# Designing a nanobody against a bacterial cupin

The target is a bacterial cupin type-2 domain-containing protein.

Target sequence: MNILHKEEGTKVELAEECTVLEYHLNDKDINVAVADINGRYPLEGRIVNEVCKEIGYIIEGEGIIVIEDQEIKLKKGSAVLINSGERYYWEGKMKMLISCTPEWYPEQHRDVE

Starting nanobody, numbered sequentially along the chain: EVQLVESGGGLVQPGGSLRLSCTASGMIRNFRTMGWYRQAPGNQRELAATISRSGRTKYADSVKGRFTISRDKNTVYLQMNSLKPEDTAVYYCHLLKPLGLWGVEDYWGQGTQVTVSS

Backbone model:
């Protein structure tokens, strides 16, 4: 069992439109963070995880996810499962819990259009 | 995947000026910052200047008022005026790029020598 309180998280400003609070719980099968999004993230193009699956859960605010050929509205309490290989971006003013399995690693990440 | 190509270094007398440029190759529109770090012999690499995608700048105290960083798309420029011998260093172009919501990655140029001596 590992526990971290919010004050022990690592704040990372990924971009002006996206800040993440990382919880380094040291597990190879799953990780978690909280993202604050204000705008489109990434600014251009899309994210792909070639191996990892990702869940986003909207804590507050609202927005959309564009995933493959669908635009899906998100609001407080929405949960989305993004499968490996899917091409997506976020847009909105929202705070969301994000979780990834297995533990995210850079070699499986791609930036695409 | 990201490559940084630097130019503009050289030898200059105290009080002189140089303009560095760095062009990033690839599709890097999602970068967080670009800029320069510098390293004098026997010292650690230190920040000289950075600029964000929106144009917000940050300078080391030692170069404020003398150096100006600017950006045009994938090319970042460092105008260095009123150069002093203590500005002598290898200047490295730097790009900080987010990797989705989970990571960041640093990219470095090969370095360009700036020498300020009489």
């Amino acid at each position: 069992m590992n526990i971290l309180h919010k004050e022990e998280g690592t704040k990372v400003e990924l971009a002006e439109e996206c800040t993440v609070l990382e919880y380094h719980l040291n597990d190879k099968d799953i990780n978690v963070a909280v993202a604050d999004i204000n705008g489109r993230y990434p600014l251009e193009g899309r994210i792909v995880n070639e191996v990892c699956k990702e869940i986003g859960y909207i804590i507050e605010g609202e927005g959309i996810i564009v995933i493959e050929d669908q635009e899906i509205k998100l609001k407080k309490g929405s949960a989305v499962l993004i499968n490996s290989g899917e091409r997506y971006y976020w847009e909105g003013k929202m705070k969301m819990l994000i979780s990834c399995t297995p533990e995210w690693y850079p070699e499986q990440h791609r930036d695409v259009e | 995947e990201v490559q940084l190509v630097e130019s503009g270094g050289g030898l200059v007398q105290p009080g002189g000026s140089l303009r560095l440029s760095c062009t990033a190759s690839g599709m890097i529109r999602n970068f967080r910052t670009m800029g320069w770090y510098r390293q004098a012999p026997g010292n650690q690499r230190e920040l000289a200047a950075t600029i964000s995608r929106s144009g917000r700048t940050k300078y080391a105290d030692s170069v404020k008022g003398r150096f100006t960083i600017s950006r045009d798309k994938n090319t970042v420029y460092l105008q260095m005026n009123s150069l002093k011998p203590e500005d002598t260093a290898v200047y490295y172009c730097h790009l900080l790029k987010p990797l989705g919501l989970w990571g960041v990655e640093d990219y470095w140029g090969q370095g360009t020598q700036v020498t300020v001596s009489s």

All the structures and binding effects described here are computed, and none is measured.

## Across the three CDRs

With S to T at position 54, L to N at position 99 and G to F at position 100, is the nanobody predicted to bind more tightly than the starting design? No, far less tightly, and it has no reliable pose. Originally, S54 in CDR2 hydrogen-bonds to target E16. In CDR3, L99 rests against target W104, P106 and H109, and the backbone of G100 hydrogen-bonds to target Y41. Polar asparagine may suit that ring-lined surface poorly, and phenylalanine may crowd the loop. The starting design stays the best so far.

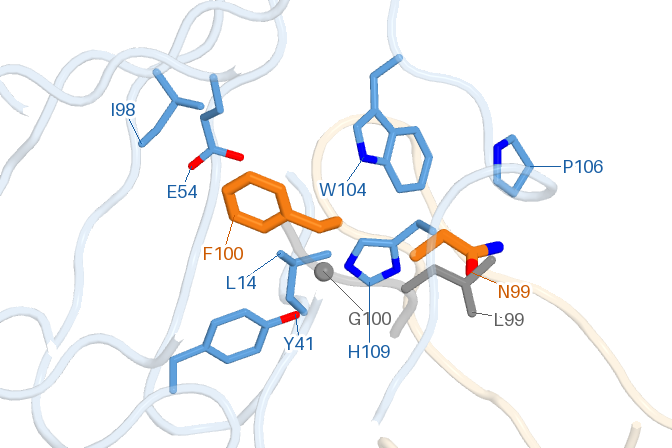
G to F at position 100 and L to N at position 99, with old side chains gray, new ones orange and target residues, including Y41, W104 and H109, blue. Each close-up shows one of several predicted models, with close polar atoms joined by dashes; a bond that most other predictions lack is treated as absent in the text.

Do R to W at position 29, S to A at position 54 and P to I at position 98 improve predicted binding? No, they make it worse. In CDR1, W29 lies against target E44 and G45 but cannot replace arginine's salt bridges to target E44 and E113. A54 gives up the hydrogen bond to target E16, while the new isoleucine meets target L14 as proline did. Binder N30 also loses its hydrogen bonds to the target backbone, and binder L101 leaves target W90, so the cost may be spread widely.

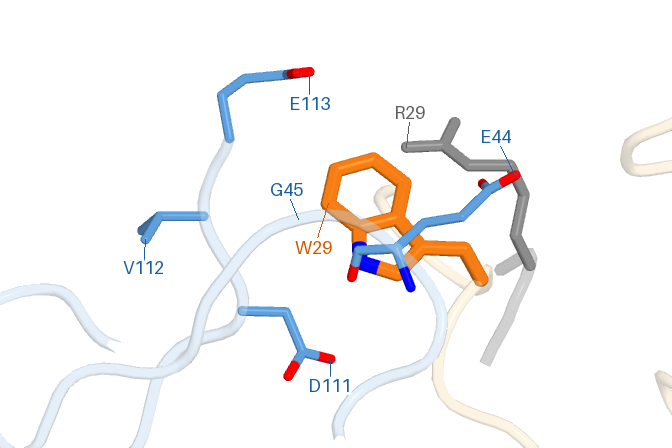
R to W at position 29, near target E44, G45 and E113.

Before anyone orders R to K at position 32 with S to R at position 54, does the pair hurt predicted binding? No, it is essentially neutral. K32 keeps arginine's hydrogen bond to the backbone of target E13 but loses the salt bridge. R54 trades serine's hydrogen bond for salt bridges to target E16 and E17. Binder R29 also reaches target D111, and the G100 backbone reaches target H109. Gains and losses may cancel, and neither change is kept.

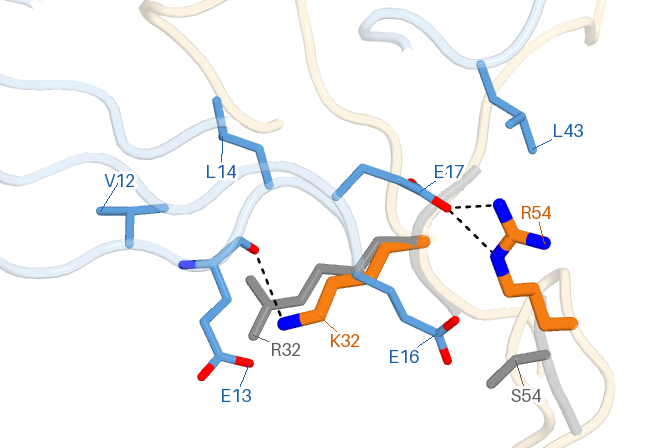
R to K at position 32 and S to R at position 54, near target E13, E16 and E17.

Compared with the best design so far, has predicted binding improved with K to T at position 97 and L to A at position 101? No, it has declined sharply, leaving no dependable pose. Binder K97 forms a salt bridge with target D111, and L101 nestles among target Y41, W90 and I98. Threonine has no charge and alanine would fill little of that hydrophobic space, so either could be responsible.

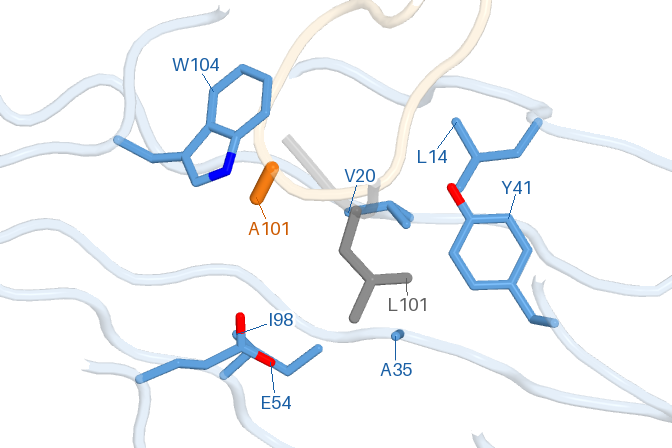
L to A at position 101, near target Y41 and I98.

Is a design with R to H at position 32, S to D at position 52 and P to A at position 98 expected to bind more tightly? No, much less tightly, and its placement is uncertain. Binder S52 hydrogen-bonds to target E16, so aspartate there would probably put like charges together. Histidine is a poor substitute in the salt bridge to target E13, and alanine offers target L14 less surface than proline.

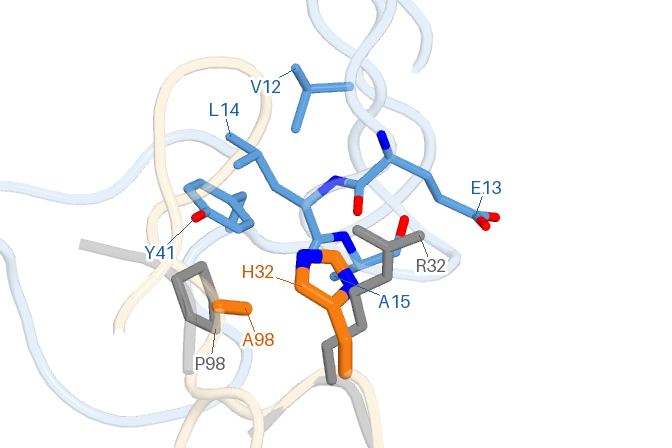
R to H at position 32 and P to A at position 98, overlaid on the earlier pose near target E13 and L14.

Do R to F at position 29 and V to A at position 104 improve computed binding? No, it becomes far worse, with no trustworthy pose. Phenylalanine cannot pair with target E44 and E113 as arginine does, and binder V104 only grazes target L14. The valine might support the shape of CDR3, but these contacts do not settle why the drop is so large.

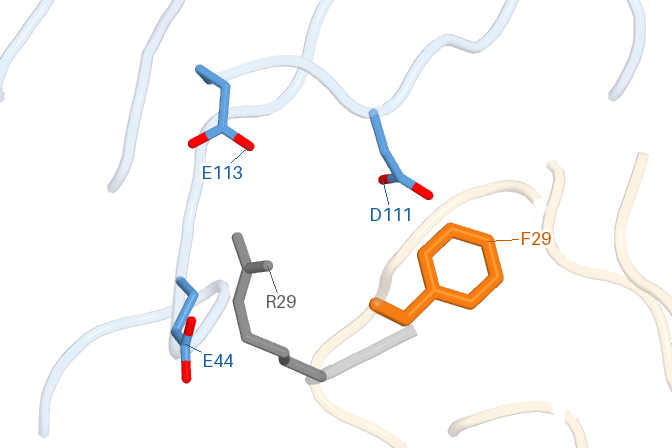
R to F at position 29, overlaid on the earlier pose near target E44 and E113.

## The CDR3 tip and the CDR2 arginines

Would R to N at position 53 with G to F at position 100 hurt predicted binding? Yes, it suffers badly, and no convincing pose emerges. Binder R53 pairs with target E17 and leans on target L43, using charge and length that asparagine lacks. Phenylalanine again replaces the glycine beside target Y41, where a side chain may not fit.

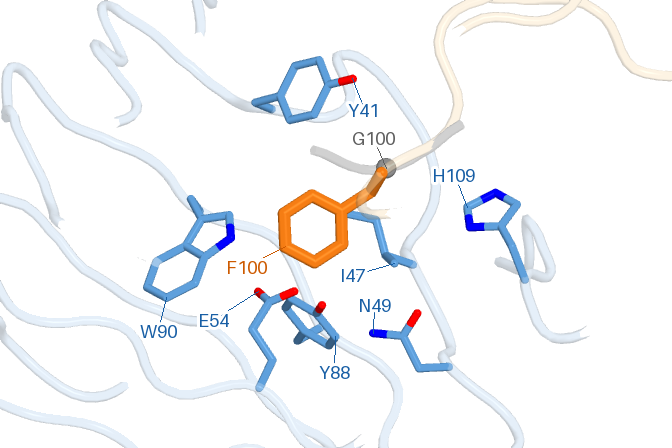
G to F at position 100, overlaid on the earlier pose near target Y41, I47 and W90.

Has modelled binding improved in the version with L to N at position 99 and G to T at position 100? No, it has fallen steeply, and the pose is unreliable. Even modest threonine might restrict the backbone shape that lets glycine bond to target Y41. But asparagine also removes leucine's hydrophobic contact with target W104, so we cannot blame position 100 alone.

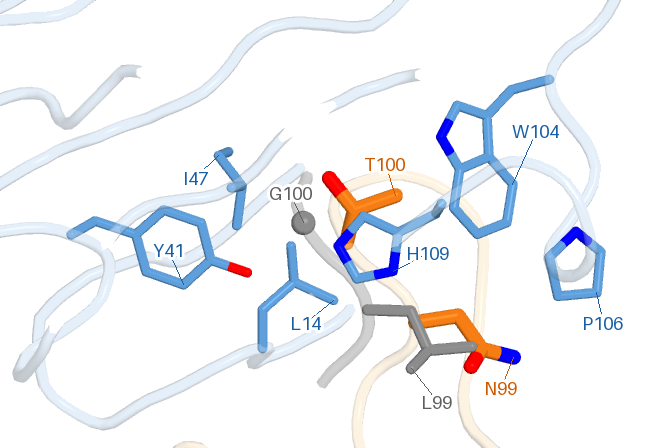
G to T at position 100 and L to N at position 99, near target Y41, W104 and H109.

Do R to Y at position 56, P to V at position 98 and L to K at position 99 give a tighter predicted complex? No, a far weaker one, with no settled pose. Tyrosine cannot maintain binder R56's salt bridges to target E13 and E16. Valine removes the proline ring beside target L14, and lysine brings a charge to leucine's place against target W104. Positive charge may help only where it meets an acid.

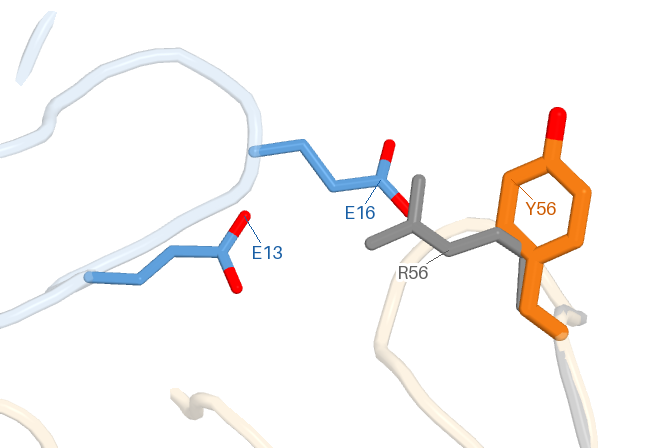
R to Y at position 56, overlaid on the earlier pose near target E13 and E16.

## The arginines of CDR1 and CDR2

Do R to Y at position 29 and R to F at position 32 improve predicted binding? No, they are roughly neutral. Both arginines' salt bridges disappear, and Y29 only brushes target L43 and E44. However, F32 spreads along target E13, L14, A15 and E16, and the backbone of binder S54 gains a hydrogen bond to E16. Packing may compensate for charge, so neither arginine is indispensable. The starting design remains the best so far.

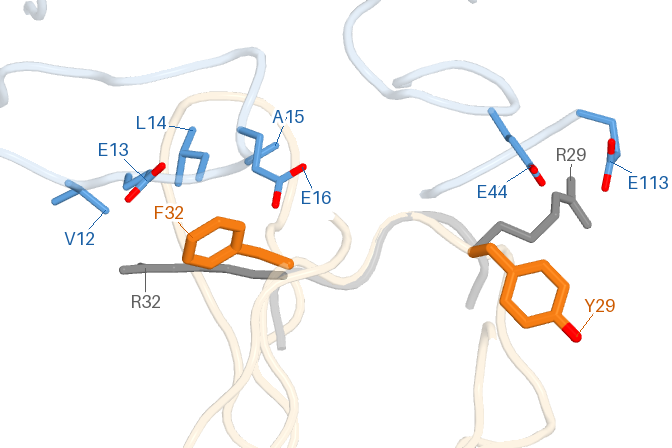
R to F at position 32 and R to Y at position 29, near target E13 to E16 and E44.

Before ordering R to K at position 32, R to W at position 53 and S to R at position 54, should we expect them to hurt binding? Yes, predicted binding suffers. The two outer changes were neutral together, which points to the tryptophan. W53 lies on target L43 and E44 but loses the salt bridge to E17, and binder N30 loses its hydrogen bond to the L43 backbone. R54 pairs with target E16 and E17 and K32 touches E13 and L14, apparently without making up the loss.

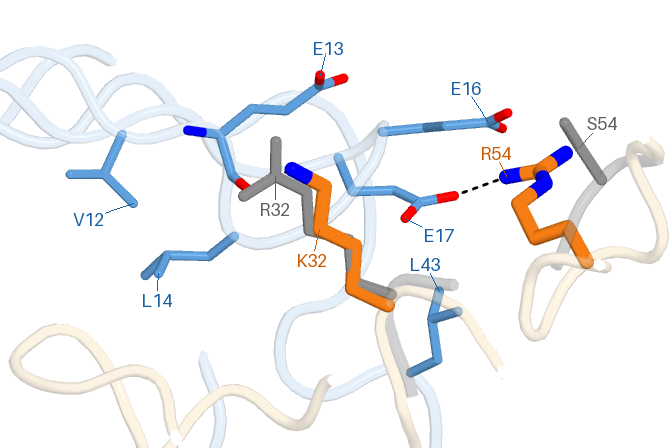
R to K at position 32 and S to R at position 54, near target E13, E17 and L43.

## The middle of CDR3 and its neighbors

Compared with the best design so far, is computed binding improved by P to T at position 98 and L to W at position 99? No, it has declined. T98 still meets target L14, and W99 keeps target W104 and H109 but loses P106. Binder R53 gains contact with target E44 and G100 with H109, yet L101 slips off target W90. The loop may sit differently with a bulkier residue or without its proline.

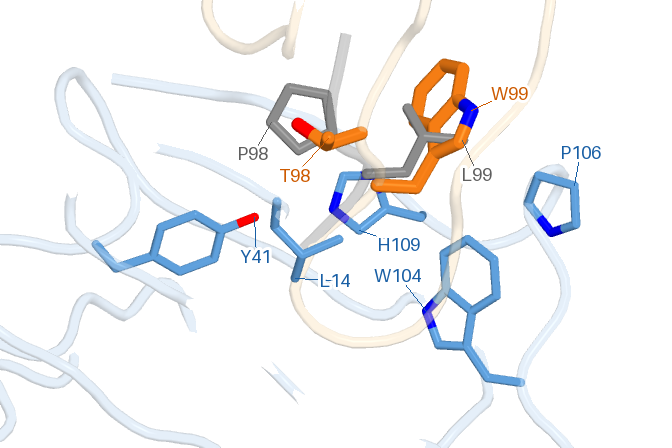
L to W at position 99 and P to T at position 98, near target L14, W104 and H109.

Is the design with S to G at position 54 and L to P at position 99 predicted to bind more tightly? No, far less tightly, and its pose cannot be trusted. Glycine lacks the hydroxyl that reaches target E16. Proline, directly after binder P98, would constrain the loop and probably withdraw leucine's contact with target W104 and H109.

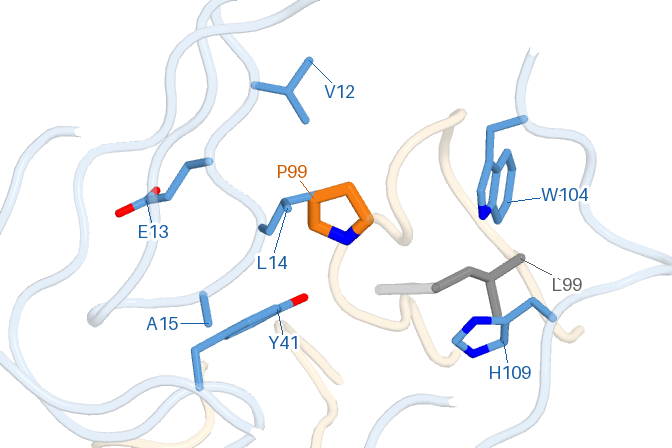
L to P at position 99, overlaid on the earlier pose near target Y41, W104 and H109.

Do R to N at position 32, K to G at position 97 and L to I at position 101 improve modelled binding? No, they make it worse. N32 touches target A15 instead of pairing with E13, and G97 loses the salt bridge to target D111. I101 keeps target I98 but exchanges Y41 and W90 for L14, suggesting that branching matters even at equal size. New contacts from binder P98 to target Y41 and from S54's backbone to target E16 do not appear to compensate.

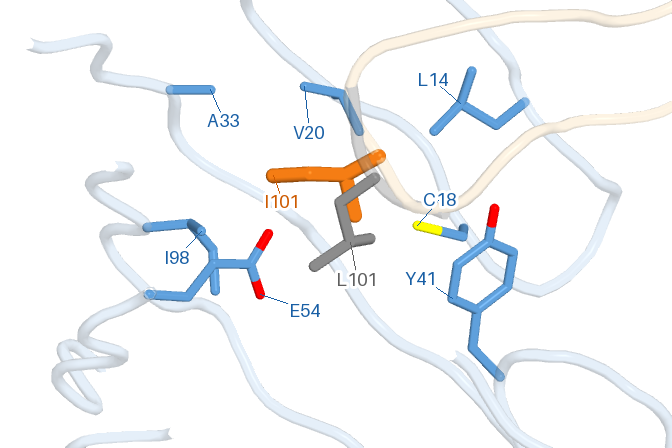
L to I at position 101, near target L14, Y41 and I98.

Would S to K at position 52, G to F at position 100 and W to I at position 102 hurt predicted binding? Yes, severely, and no credible pose remains. Binder W102 sits against target N31, V32, A33, I98, S99, C100 and W104, and hydrogen-bonds to target E54. Isoleucine supplies neither the broad ring nor its NH donor. With G100 also replaced, we learn little about lysine in place of the serine facing target E16.

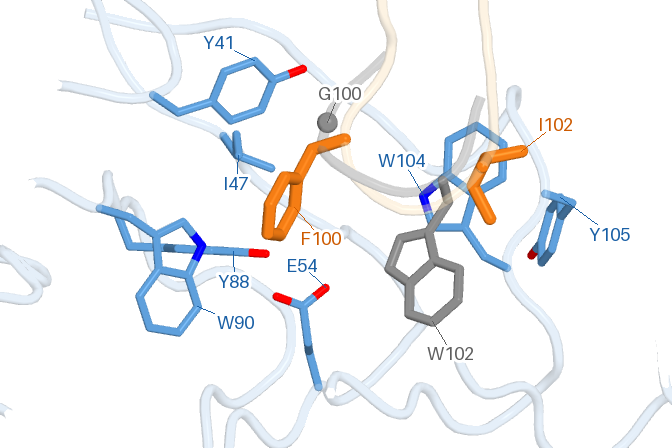
W to I at position 102 and G to F at position 100, overlaid on the earlier pose near target Y41, E54 and W104.

Has predicted binding improved with R to K at position 53 and K to E at position 97? No, it has dropped greatly, with no reliable pose. Lysine retains the charge that faces target E17, whereas glutamate reverses the charge facing target D111. Repulsion there is the likelier cause, although the lysine is not tested alone.

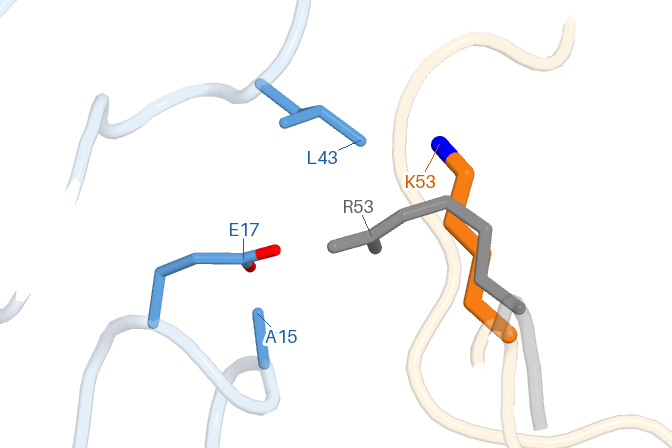
R to K at position 53, near target A15, E17 and L43.

With R to H at position 32 and P to I at position 98, is binding expected to be tighter? No, it is weaker, and the pose is uncertain. Histidine probably forfeits the salt bridge to target E13 without matching phenylalanine's packing. Isoleucine could still touch target L14, but lacks proline's hold on the backbone. The starting design is still the best so far.

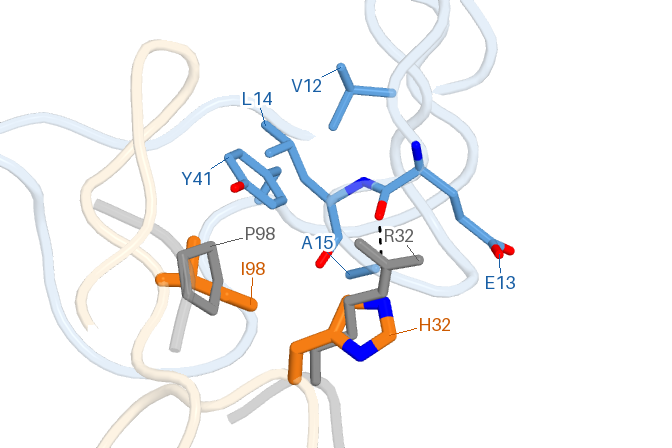
R to H at position 32 and P to I at position 98, near target E13, L14 and Y41.

## The ends of CDR3 and the adjoining loops

Do S to R at position 54, L to F at position 96 and E to V at position 105 improve predicted binding? Yes, and all three are carried forward in the new best design so far. R54 replaces a hydrogen bond with salt bridges to target E16 and E17, while binder R29 gains target D111 and G100 gains target H109. F96 just reaches target E13, where leucine made no steady contact. Position 105 stays clear of the target, though removing its negative charge may suit this acidic surface. R54 also appeared in a neutral design and a weaker one, so it cannot take sole credit.

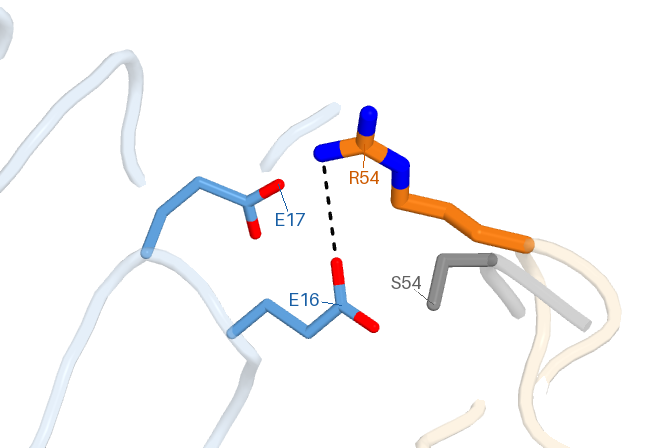
S to R at position 54, near target E16 and E17.

Before anyone orders R to K at position 32 and F to W at position 96 on this background, do they hurt predicted binding? No, they actually help, and both are kept. Here R32 pairs with target E13 and touches A15. K32 keeps that salt bridge, lies along E13 and hydrogen-bonds to its backbone. W96 settles against target L14, whereas phenylalanine only skimmed E13. The larger ring plausibly adds hydrophobic contact, but the two effects are not separated.

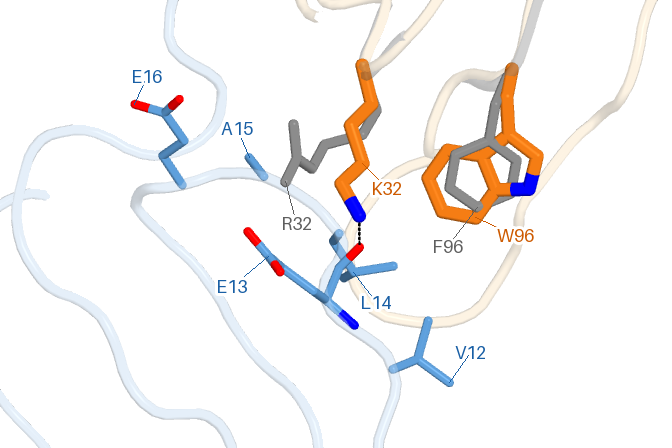
R to K at position 32 and F to W at position 96, near target E13, L14 and A15.

## What this target wants from a binder

That last design is the best overall, with a confidently modelled interface and far better predicted binding than the start. It carries R to K at position 32, S to R at position 54, L to W at position 96 and E to V at position 105.

Final sequence: EVQLVESGGGLVQPGGSLRLSCTASGMIRNFKTMGWYRQAPGNQRELAATISRRGRTKYADSVKGRFTISRDKNTVYLQMNSLKPEDTAVYYCHLWKPLGLWGVVDYWGQGTQVTVSS

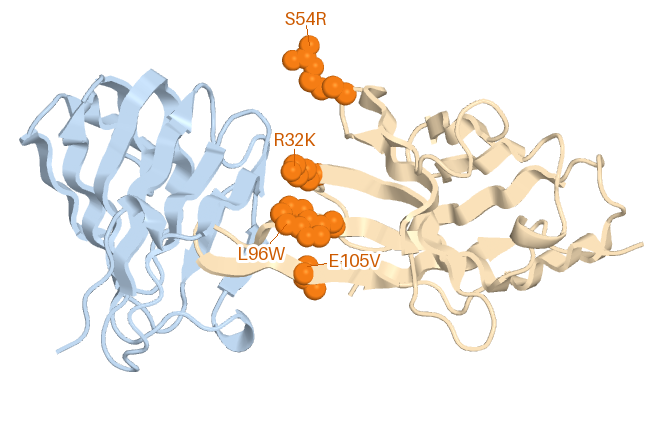
The whole final complex, with the target pale blue, the binder pale orange and side chains that differ from the start as orange spheres.

The predictions favor a largely hydrophobic CDR3. Binder W96 and P98 cover target L14, L99 meets target W104 and H109, and G100 offers its backbone to target Y41. Binder L101 fits among target Y41, W90 and I98, while W102 combines broad packing with a hydrogen bond to target E54.

Around that core, they favor long, positive side chains facing acids: binder R29 at target D111 and E113, K32 at E13, R53 at E17, R54 at E16 and K97 at D111. Binder N30 adds hydrogen bonds to the backbone of target L43 and E44. CDR1 has some latitude, since tyrosine at 29 and phenylalanine at 32 are tolerated together.

The predictions argue against acidic residues at binder positions 52 and 97, tryptophan at 53, and replacing anything from K97 through W102. Every design that alters that stretch is predicted to bind less well, though each carries several changes, so the case is stronger for the stretch than for any single residue in it.